A glutamate near the end of a helix marks this site on the target, a bacterial response regulatory domain-containing protein. A valine sits beside it, further acidic residues lie on either side, and a nearby loop presents an asparagine, a leucine and an arginine. The binder is a nanobody. All structures and outcomes here are computed, and none has been checked by experiment.

Target sequence: MARKILIVDDEPSITVPLKFLMEQNRFDVMVVHSGEDALTAIEVFEPDLVLLDVMLPAVDGFQVCQSLRENPLRKNLKIVFLSAMTRDLDIAKGNTLGADAYITKPFSNAEVVRQVKDLLSG

Starting nanobody: QVQLQESGGGLVQAGGSLRLSCAASGRTDGIIFLAWFRQTPGKEREFVAAINWELGKLLYADSVKGRLTISRGNAKNTVSLQMNVLKPDDTAVYYCAAKIVQGGRYERYWGQGTQVTVSS

The predicted pose of the binder on its target:
């Protein structure tokens, strides 16, 4: 069965090409556009990895990450931030909340694919 | 311990409508969601729509937004999928799914499926 990637980002200029990139790498992909939808999507889709924007309306990506890490039934879920927030403090916050990686925007396709494959291979 | 029964499938012409129903029975405390998935031969099951049971929050796959509508049904622990403006590409077996937290563990249940066939 193909590994499952959830993309959480409200910008089509990010989600459309990123979905295509992940599908070209043989992942099964779901896209949602808000933090609230992400929490539901994780339950219904059961992804192996989430590519998670920080800047989301209402429930931001840090809040989503925190919620997932407080749930012991989701401890194995890989969480990768994909964010325009590039300050050292933002990156450190992502790591402290328990993200597995933090990728800054703009990103290269090769960097995202490498990070996703490395995290899903162990 | 949870059983899901779908109904309402059938043959319909393109542009037509169907309403699917799913009833959950058994140990239904702790339901997180009820949802619809669909499957065409040779492909994995594809998410269609879900309702978060406690909050009523709806989630749709992008491919079905605006044409398919999930809602609570009239009976307890029932969901409906209203399917409008059906296309041949909507032909699939439609499965009801439930996810439940019991005893600190997630458990997922599937119905037997109901066939929807859309002729051109």
């Amino acid at each position: 069965m193909a590994r499952k990637i959830l993309i959480v980002d409200d910008e089509p200029s990010i989600t459309v090409p990123l979905k295509f990139l992940m599908e070209q790498n043989r992942f099964d992909v779901m896209v949602v556009h808000s933090g609230e939808d992400a929490l539901t999507a994780i339950e219904v889709f059961e992804p192996d990895l989430v590519l998670l924007d920080v800047m989301l309306p209402a429930v931001d990506g840090f809040q989503v990450c925190q919620s997932l890490r407080e749930n012991p039934l989701r401890k194995n879920l890989k969480i990768v931030f994909l964010s325009a927030m590039t300050r050292d403090l933002d990156i450190a916050k992502g790591n402290t909340l328990g993200a597995d990686a933090y990728i800054t925007k703009p990103f290269s396709n090769a960097e995202v694919v490498r990070q996703v494959k490395d995290l899903l291979s162990g | 311990q949870v059983q899901l029964q779908e109904s309402g499938g059938g043959l319909v012409q393109a542009g037509g409508s169907l309403r699917l129903s799913c009833a959950a029975s058994g140990r239904t405390d702790g339901i997180i969601f009820l949802a619809w998935f669909r499957q065409t031969p040779g492909k994995e099951r594809e998410f269609v729509a879900a309702i978060n049971w406690e909050l009523g929050k709806l989630l749709y796959a992008d491919s079905v937004k605006g044409r398919l509508t999930i809602s609570r049904g009239n009976a307890k622990n029932t969901v409906s999928l209203q399917m409008n403006v059906l296309k041949p590409d909507d032909t699939a077996v439609y499965y009801c799914a439930a996810k439940i937290v019991q005893g600190g563990r997630y458990e997922r249940y599937w119905g037997q499926g109901t066939q929807v066939t859309v002729s051109s």

Residues are numbered sequentially along each chain, not by an antibody scheme. Each mutant is made from, and compared with, the incumbent, the best design up to that point.

## Mutant 1: K99N

K99N, in CDR3, is predicted to weaken binding. The lysine lies against target E43, hydrogen-bonds to its backbone and forms salt bridges with E43 and E46, although the target's positive R74 is close. With asparagine, the complex cannot be modelled with confidence. A short, neutral side chain probably cannot serve this acidic pair, and the starting design remains the incumbent.

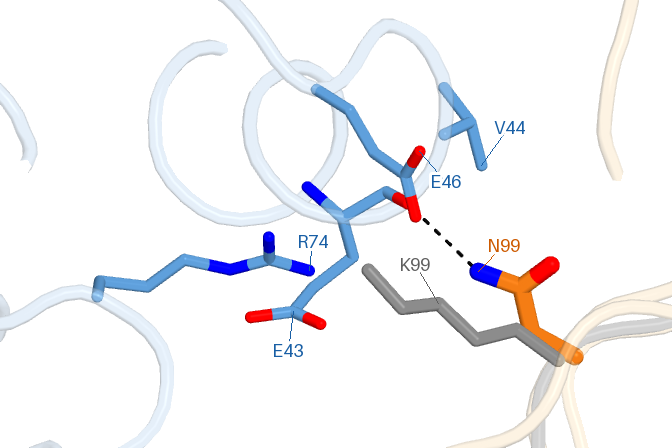
Binder change K99N near target E43, V44, E46 and R74, with the old side chain in gray, the new one in orange and target residues in blue. Each close-up shows one of several predicted models, with close polar atoms joined by dashes; a bond that most other predictions lack is treated as absent in the text.

## Mutant 2: G104W

G104W, also in CDR3, is predicted to be tolerated, with no real gain. Glycine and tryptophan both only graze target L73, so the large ring finds no useful surface. The change is not kept.

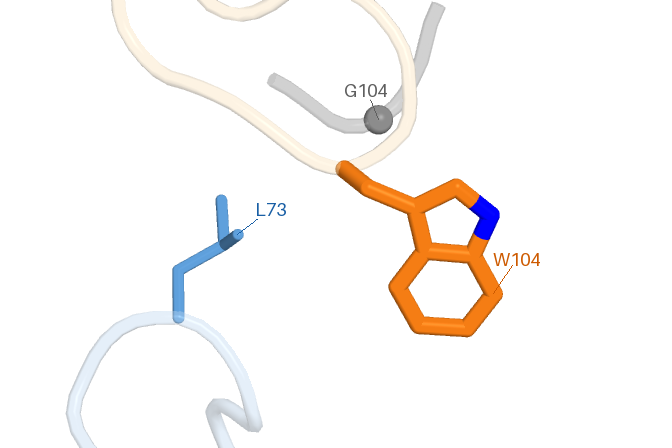
G104W beside target L73.

## Mutant 3: L58P

L58P, in CDR2, outperforms the incumbent in silico by a wide margin and is carried forward. Position 58 makes only glancing contact with target D37 before and after. The difference appears at binder N52, which now rests on target T40 and hydrogen-bonds to it. Proline restricts the backbone, so it may hold CDR2 in a shape that suits the helix.

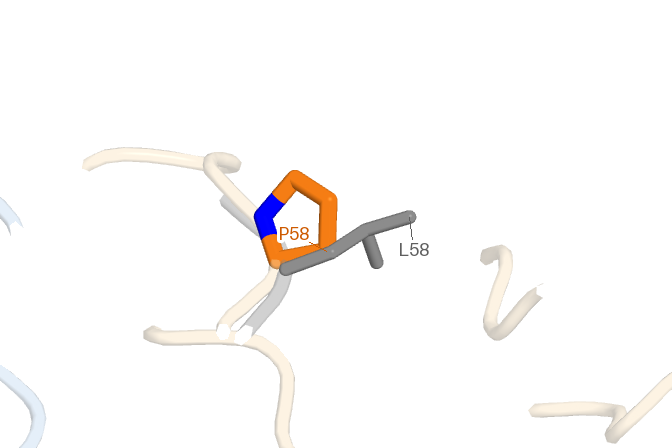
L58P, with no target residue near enough to be drawn.

## Mutant 4: R108W

R108W, in CDR3, is predicted to be severely damaging and is dropped. The arginine hydrogen-bonds to the backbone of target E43 and V44 and pairs with the charge of E46. The tryptophan mutant yields no reliable pose, which suggests that this incumbent depends on those polar links at the helix end.

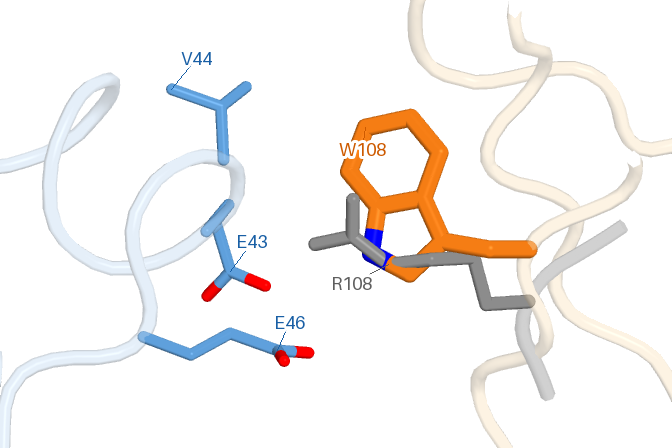
R108W with target E43, V44 and E46.

## Mutant 5: L59V and Y106G

L59V in CDR2 and Y106G in CDR3 together underperform in silico. The shorter valine still covers target D37 and T40 but no longer reaches M30 or A41. The tyrosine hydrogen-bonds to target N71 and lies across L73 and R74, whereas glycine only brushes L73.

Binder F37 gains contact with target V44, but K99 loses its packing and backbone bond with E43. Reduced coverage is a plausible cause, though the changes cannot be judged separately. Neither is kept.

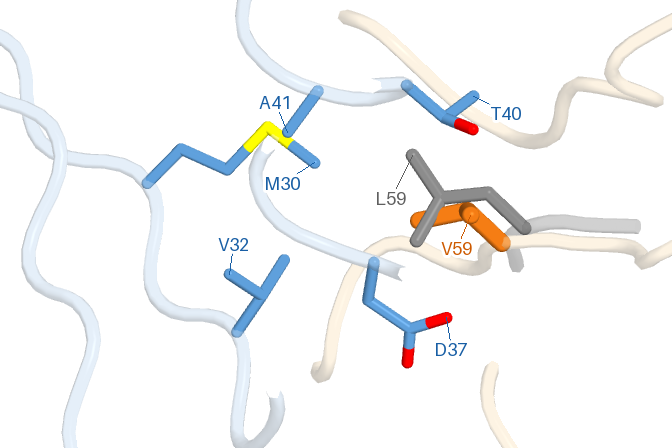
L59V among target M30, V32, D37, T40 and A41.

## Mutant 6: K57R and K99R

Combining K57R in CDR2 with K99R is expected to hurt badly. R57 keeps the salt bridge to target E36 and adds D37, but loses the lysine's packing on E36. R99 likewise keeps its bridges to E43 and E46 without the packing or backbone bond at E43.

Binder D62 finds target K19, while I32 leaves E43, N52 stops packing on T40 and Y106 loses its bond to N71. Added salt bridges apparently do not make up for a looser fit, and the incumbent stands.

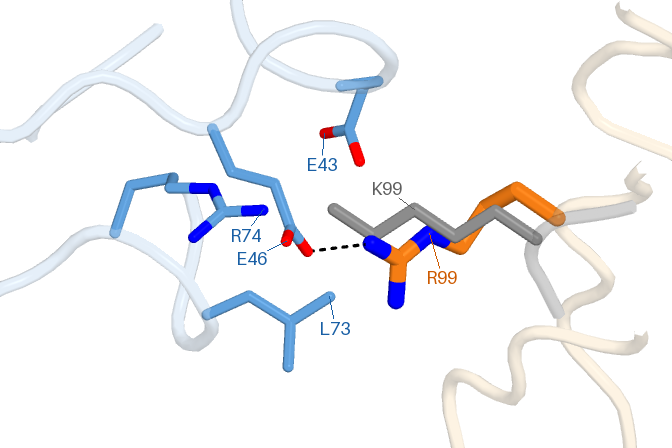
K99R with target E43, E46, L73 and R74.

## Mutant 7: K57N

K57N is predicted to strengthen binding and becomes the incumbent. Asparagine gives up the salt bridge with target E36, still sits against that residue and adds a hydrogen bond to T40. Binder L55 also settles onto target L39. A compact amide seems to fit this part of the helix better than a long cation, despite the surrounding acids.

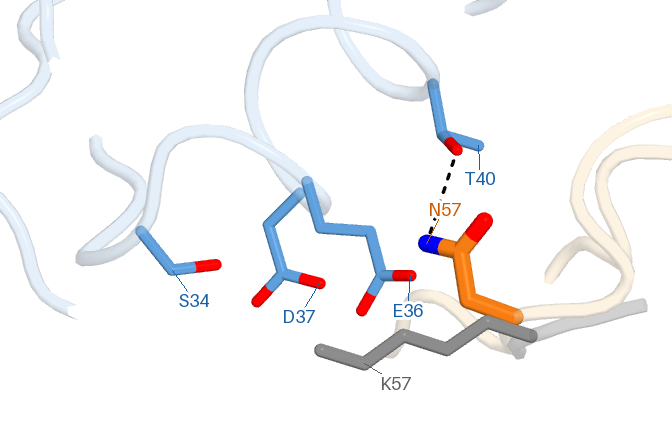
K57N near target S34, E36, D37 and T40.

## Mutant 8: N57E and Y106V

The pair N57E and Y106V is predicted to be damaging and is set aside. Glutamate loses the asparagine's contacts with target E36 and T40 and forms no lasting replacement, perhaps because E36 and D37 repel it. Valine only skims target L73, which the tyrosine covers.

In the framework, binder F37 meets target V44, and binder E44 comes near the like charge of target D28. Either change could account for the loss.

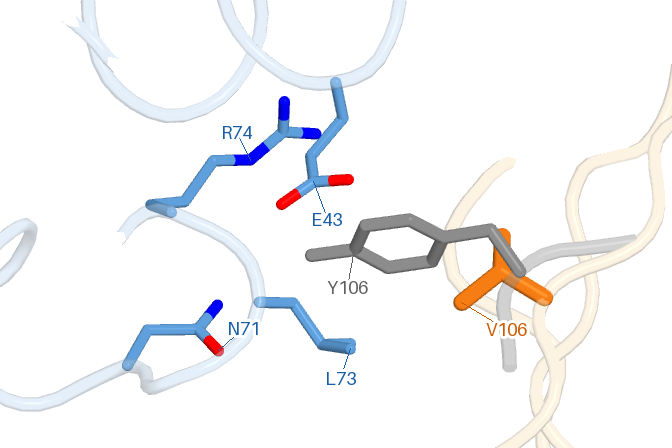
Y106V with target E43, N71, L73 and R74.

## Mutant 9: N52V

N52V, in CDR2, is predicted to weaken binding sharply, so the asparagine stays. Valine touches target T40 and E43 but cannot keep the hydrogen bond to T40. Binder K99 also loses its packing on E43, and R108 its bond to that residue's backbone. A branched, nonpolar side chain here may disturb how CDR3 sits on the helix.

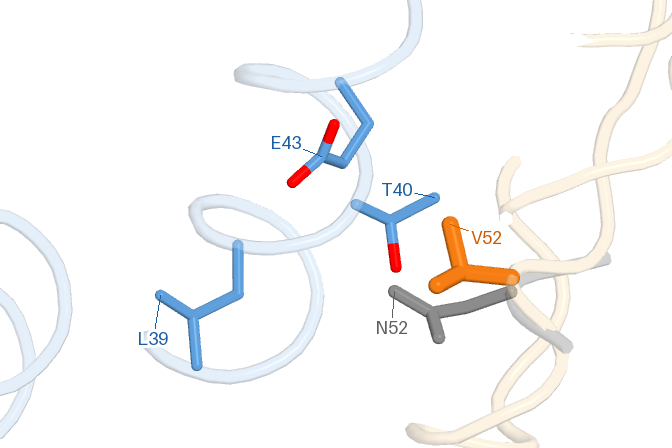
N52V against target L39, T40 and E43.

## Mutant 10: F33V, N52H, V101Q and R108W

F33V, N52H, V101Q and R108W, spread over all three CDRs, jointly outperform the incumbent in silico and are all carried forward. V33 keeps contact with target E43 but gives up V44. H52 lies on L39 and T40 without the asparagine's hydrogen bond, so that bond is not essential in this setting. Q101 hydrogen-bonds to target N71, where valine only grazed L73.

W108 trades the arginine's backbone bonds and salt bridge for packing on V44 and a hydrogen bond to E46. Binder N57 gains a bond to target D37, and Y106 now packs and bonds with E43.

R108W alone was severely damaging in the earlier prediction, so its effect evidently depends on context. Shrinking F33 may free space around V44 for the indole, but no mutant isolates that idea.

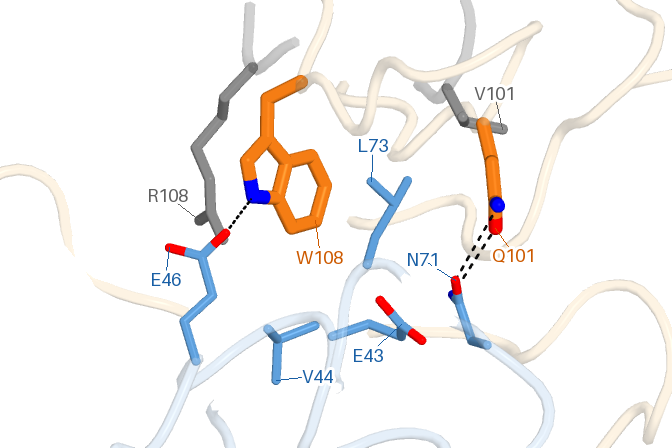
R108W and V101Q with target E43, V44, E46, N71 and L73.

## Mutant 11: A35M and Y106F

A35M in CDR1, together with Y106F, is predicted to be advantageous, and both enter the incumbent. Methionine reaches target V44, which alanine does not. Phenylalanine stays on L73 and R74 while losing the tyrosine's hydrogen bonds to E43 and R74 and its packing on E43.

Binder W108 gains packing on E46, while H52 leaves L39 and N57 loses its bond to D37. At position 106, the ring appears to matter more than the hydroxyl.

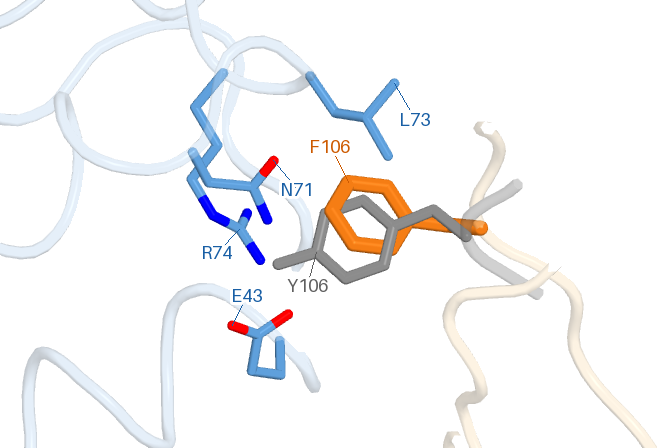
Y106F with target E43, N71, L73 and R74.

## Mutant 12: H52W and K99R

H52W with K99R underperforms heavily in silico and is discarded. In the incumbent, H52 rests on target T40 and K99 engages E43 and E46, but the mutant has no trustworthy pose to compare. Both replacements are bulkier and may crowd the helix. K99R has now appeared in two large predicted losses, though never alone.

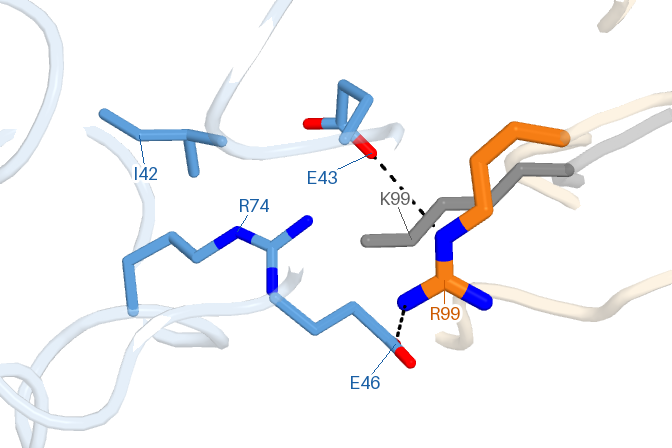
K99R near target I42, E43, E46 and R74.

## Mutant 13: P58Y and Q101Y

P58Y and Q101Y together are expected to hurt, and neither is retained. Y58, like proline, hardly contacts target D37, and it lacks proline's backbone restraint. Y101 keeps the glutamine's packing on target L73 but loses the hydrogen bond to N71. Either loss could outweigh the new contacts from binder N57 to target D37 and from L59 to V44.

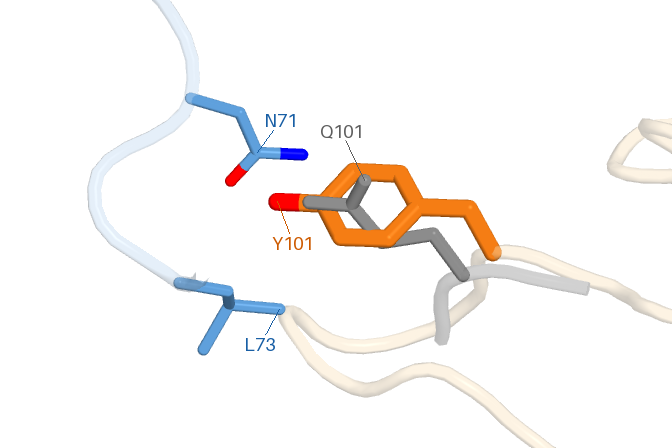
Q101Y beside target N71 and L73.

## Mutant 14: I31L and G56N

I31L in CDR1 and G56N in CDR2 are predicted to strengthen binding as a pair, giving a new incumbent. Neither position holds a steady contact with the target before or after. Binder N57 regains its hydrogen bond to target D37, possibly through a shift in loop shape, but the contacts explain little beyond that.

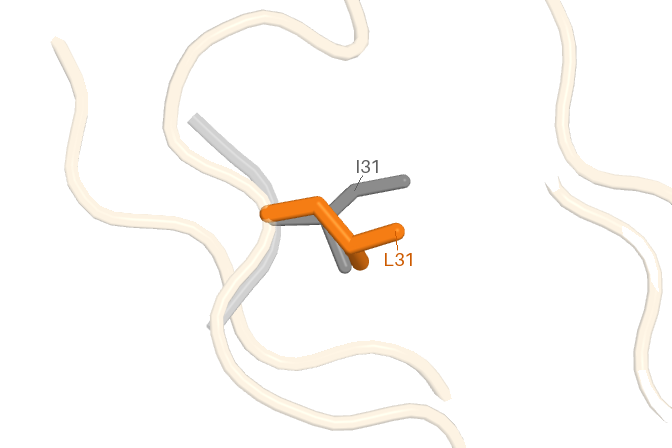
I31L, which has no target residue close enough to show.

## Mutant 15: M35A

M35A is predicted to be tolerated, leaving the design about level, and methionine is retained. Alanine loses the contact with target V44, and binder W108 no longer packs on E46. These contacts seem dispensable here. That points toward Y106F as the source of the gain in mutant 11, although the background has since changed.

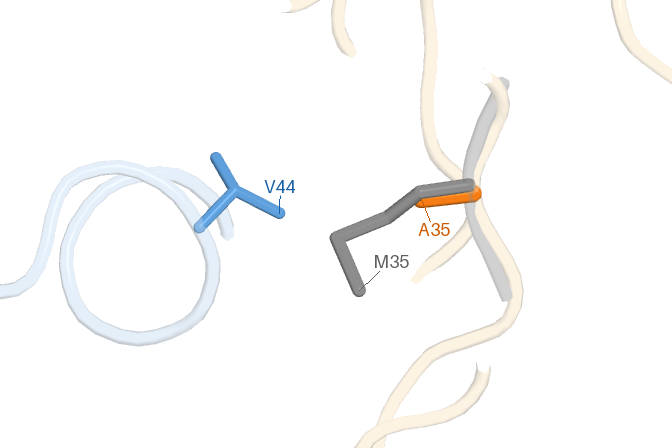
M35A next to target V44.

## Mutant 16: K99I

K99I is expected to hurt severely and is not adopted. Isoleucine can supply neither the lysine's salt bridges to target E43 and E46 nor its side-chain bond to the E43 backbone, and no dependable pose emerges. As with asparagine, the loss of charge and reach is the likely cause.

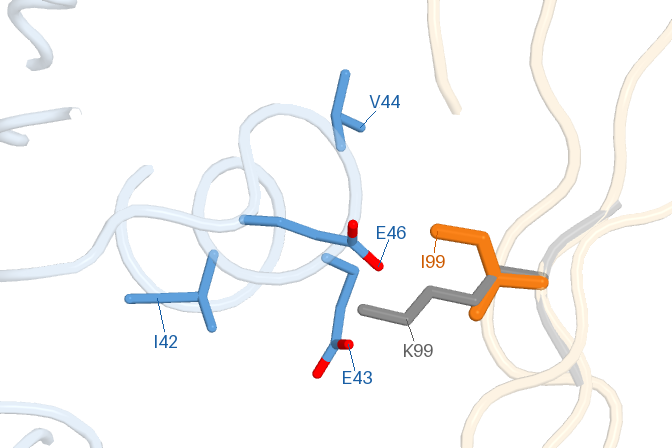
K99I laid onto the earlier design's pose, with target I42, E43, V44 and E46.

## The resulting design

The best design overall is mutant 14, which carries I31L, F33V, A35M, N52H, G56N, K57N, L58P, V101Q, Y106F and R108W. It far outperforms the starting nanobody in silico, and its interface is modelled with confidence.

Final nanobody: QVQLQESGGGLVQAGGSLRLSCAASGRTDGLIVLMWFRQTPGKEREFVAAIHWELNNPLYADSVKGRLTISRGNAKNTVSLQMNVLKPDDTAVYYCAAKIQQGGRFEWYWGQGTQVTVSS

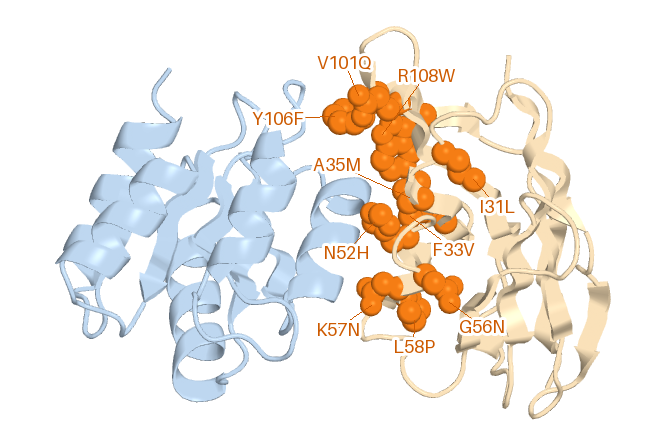
The whole final complex, with the target in pale blue, the binder in pale orange and side chains that differ from the start as orange spheres.

## What this target wants

The predictions favor a lysine at binder position 99, lying along target E43, bonding to its backbone and pairing with E43 and E46. Every mutant that replaces it fares worse, including those that keep the charge with arginine.

Along the helix from target E36 to A41, they favor compact polar residues beside nonpolar packing. Binder N57 bonds to E36, D37 and T40, H52 rests on T40, L55 covers L39, and L59 spans D37, T40 and A41. Proline at 58 appears to support this arrangement indirectly.

At the target's loop, the favored combination is an aromatic ring at 106 over L73 and R74, with glutamine at 101 bonding to N71. Binder I32, F47 and M35 add packing around E43 and V44, though the methionine looks optional. Position 108 engages E46, with tryptophan favored only alongside other changes.

The predictions argue against valine at 52, against replacing K99, and against trading close fit for extra salt bridges. Glutamate at 57, tryptophan at 52, small residues at 59 or 106, and tyrosine at 58 or 101 also look unfavorable, though each was seen only with a second change.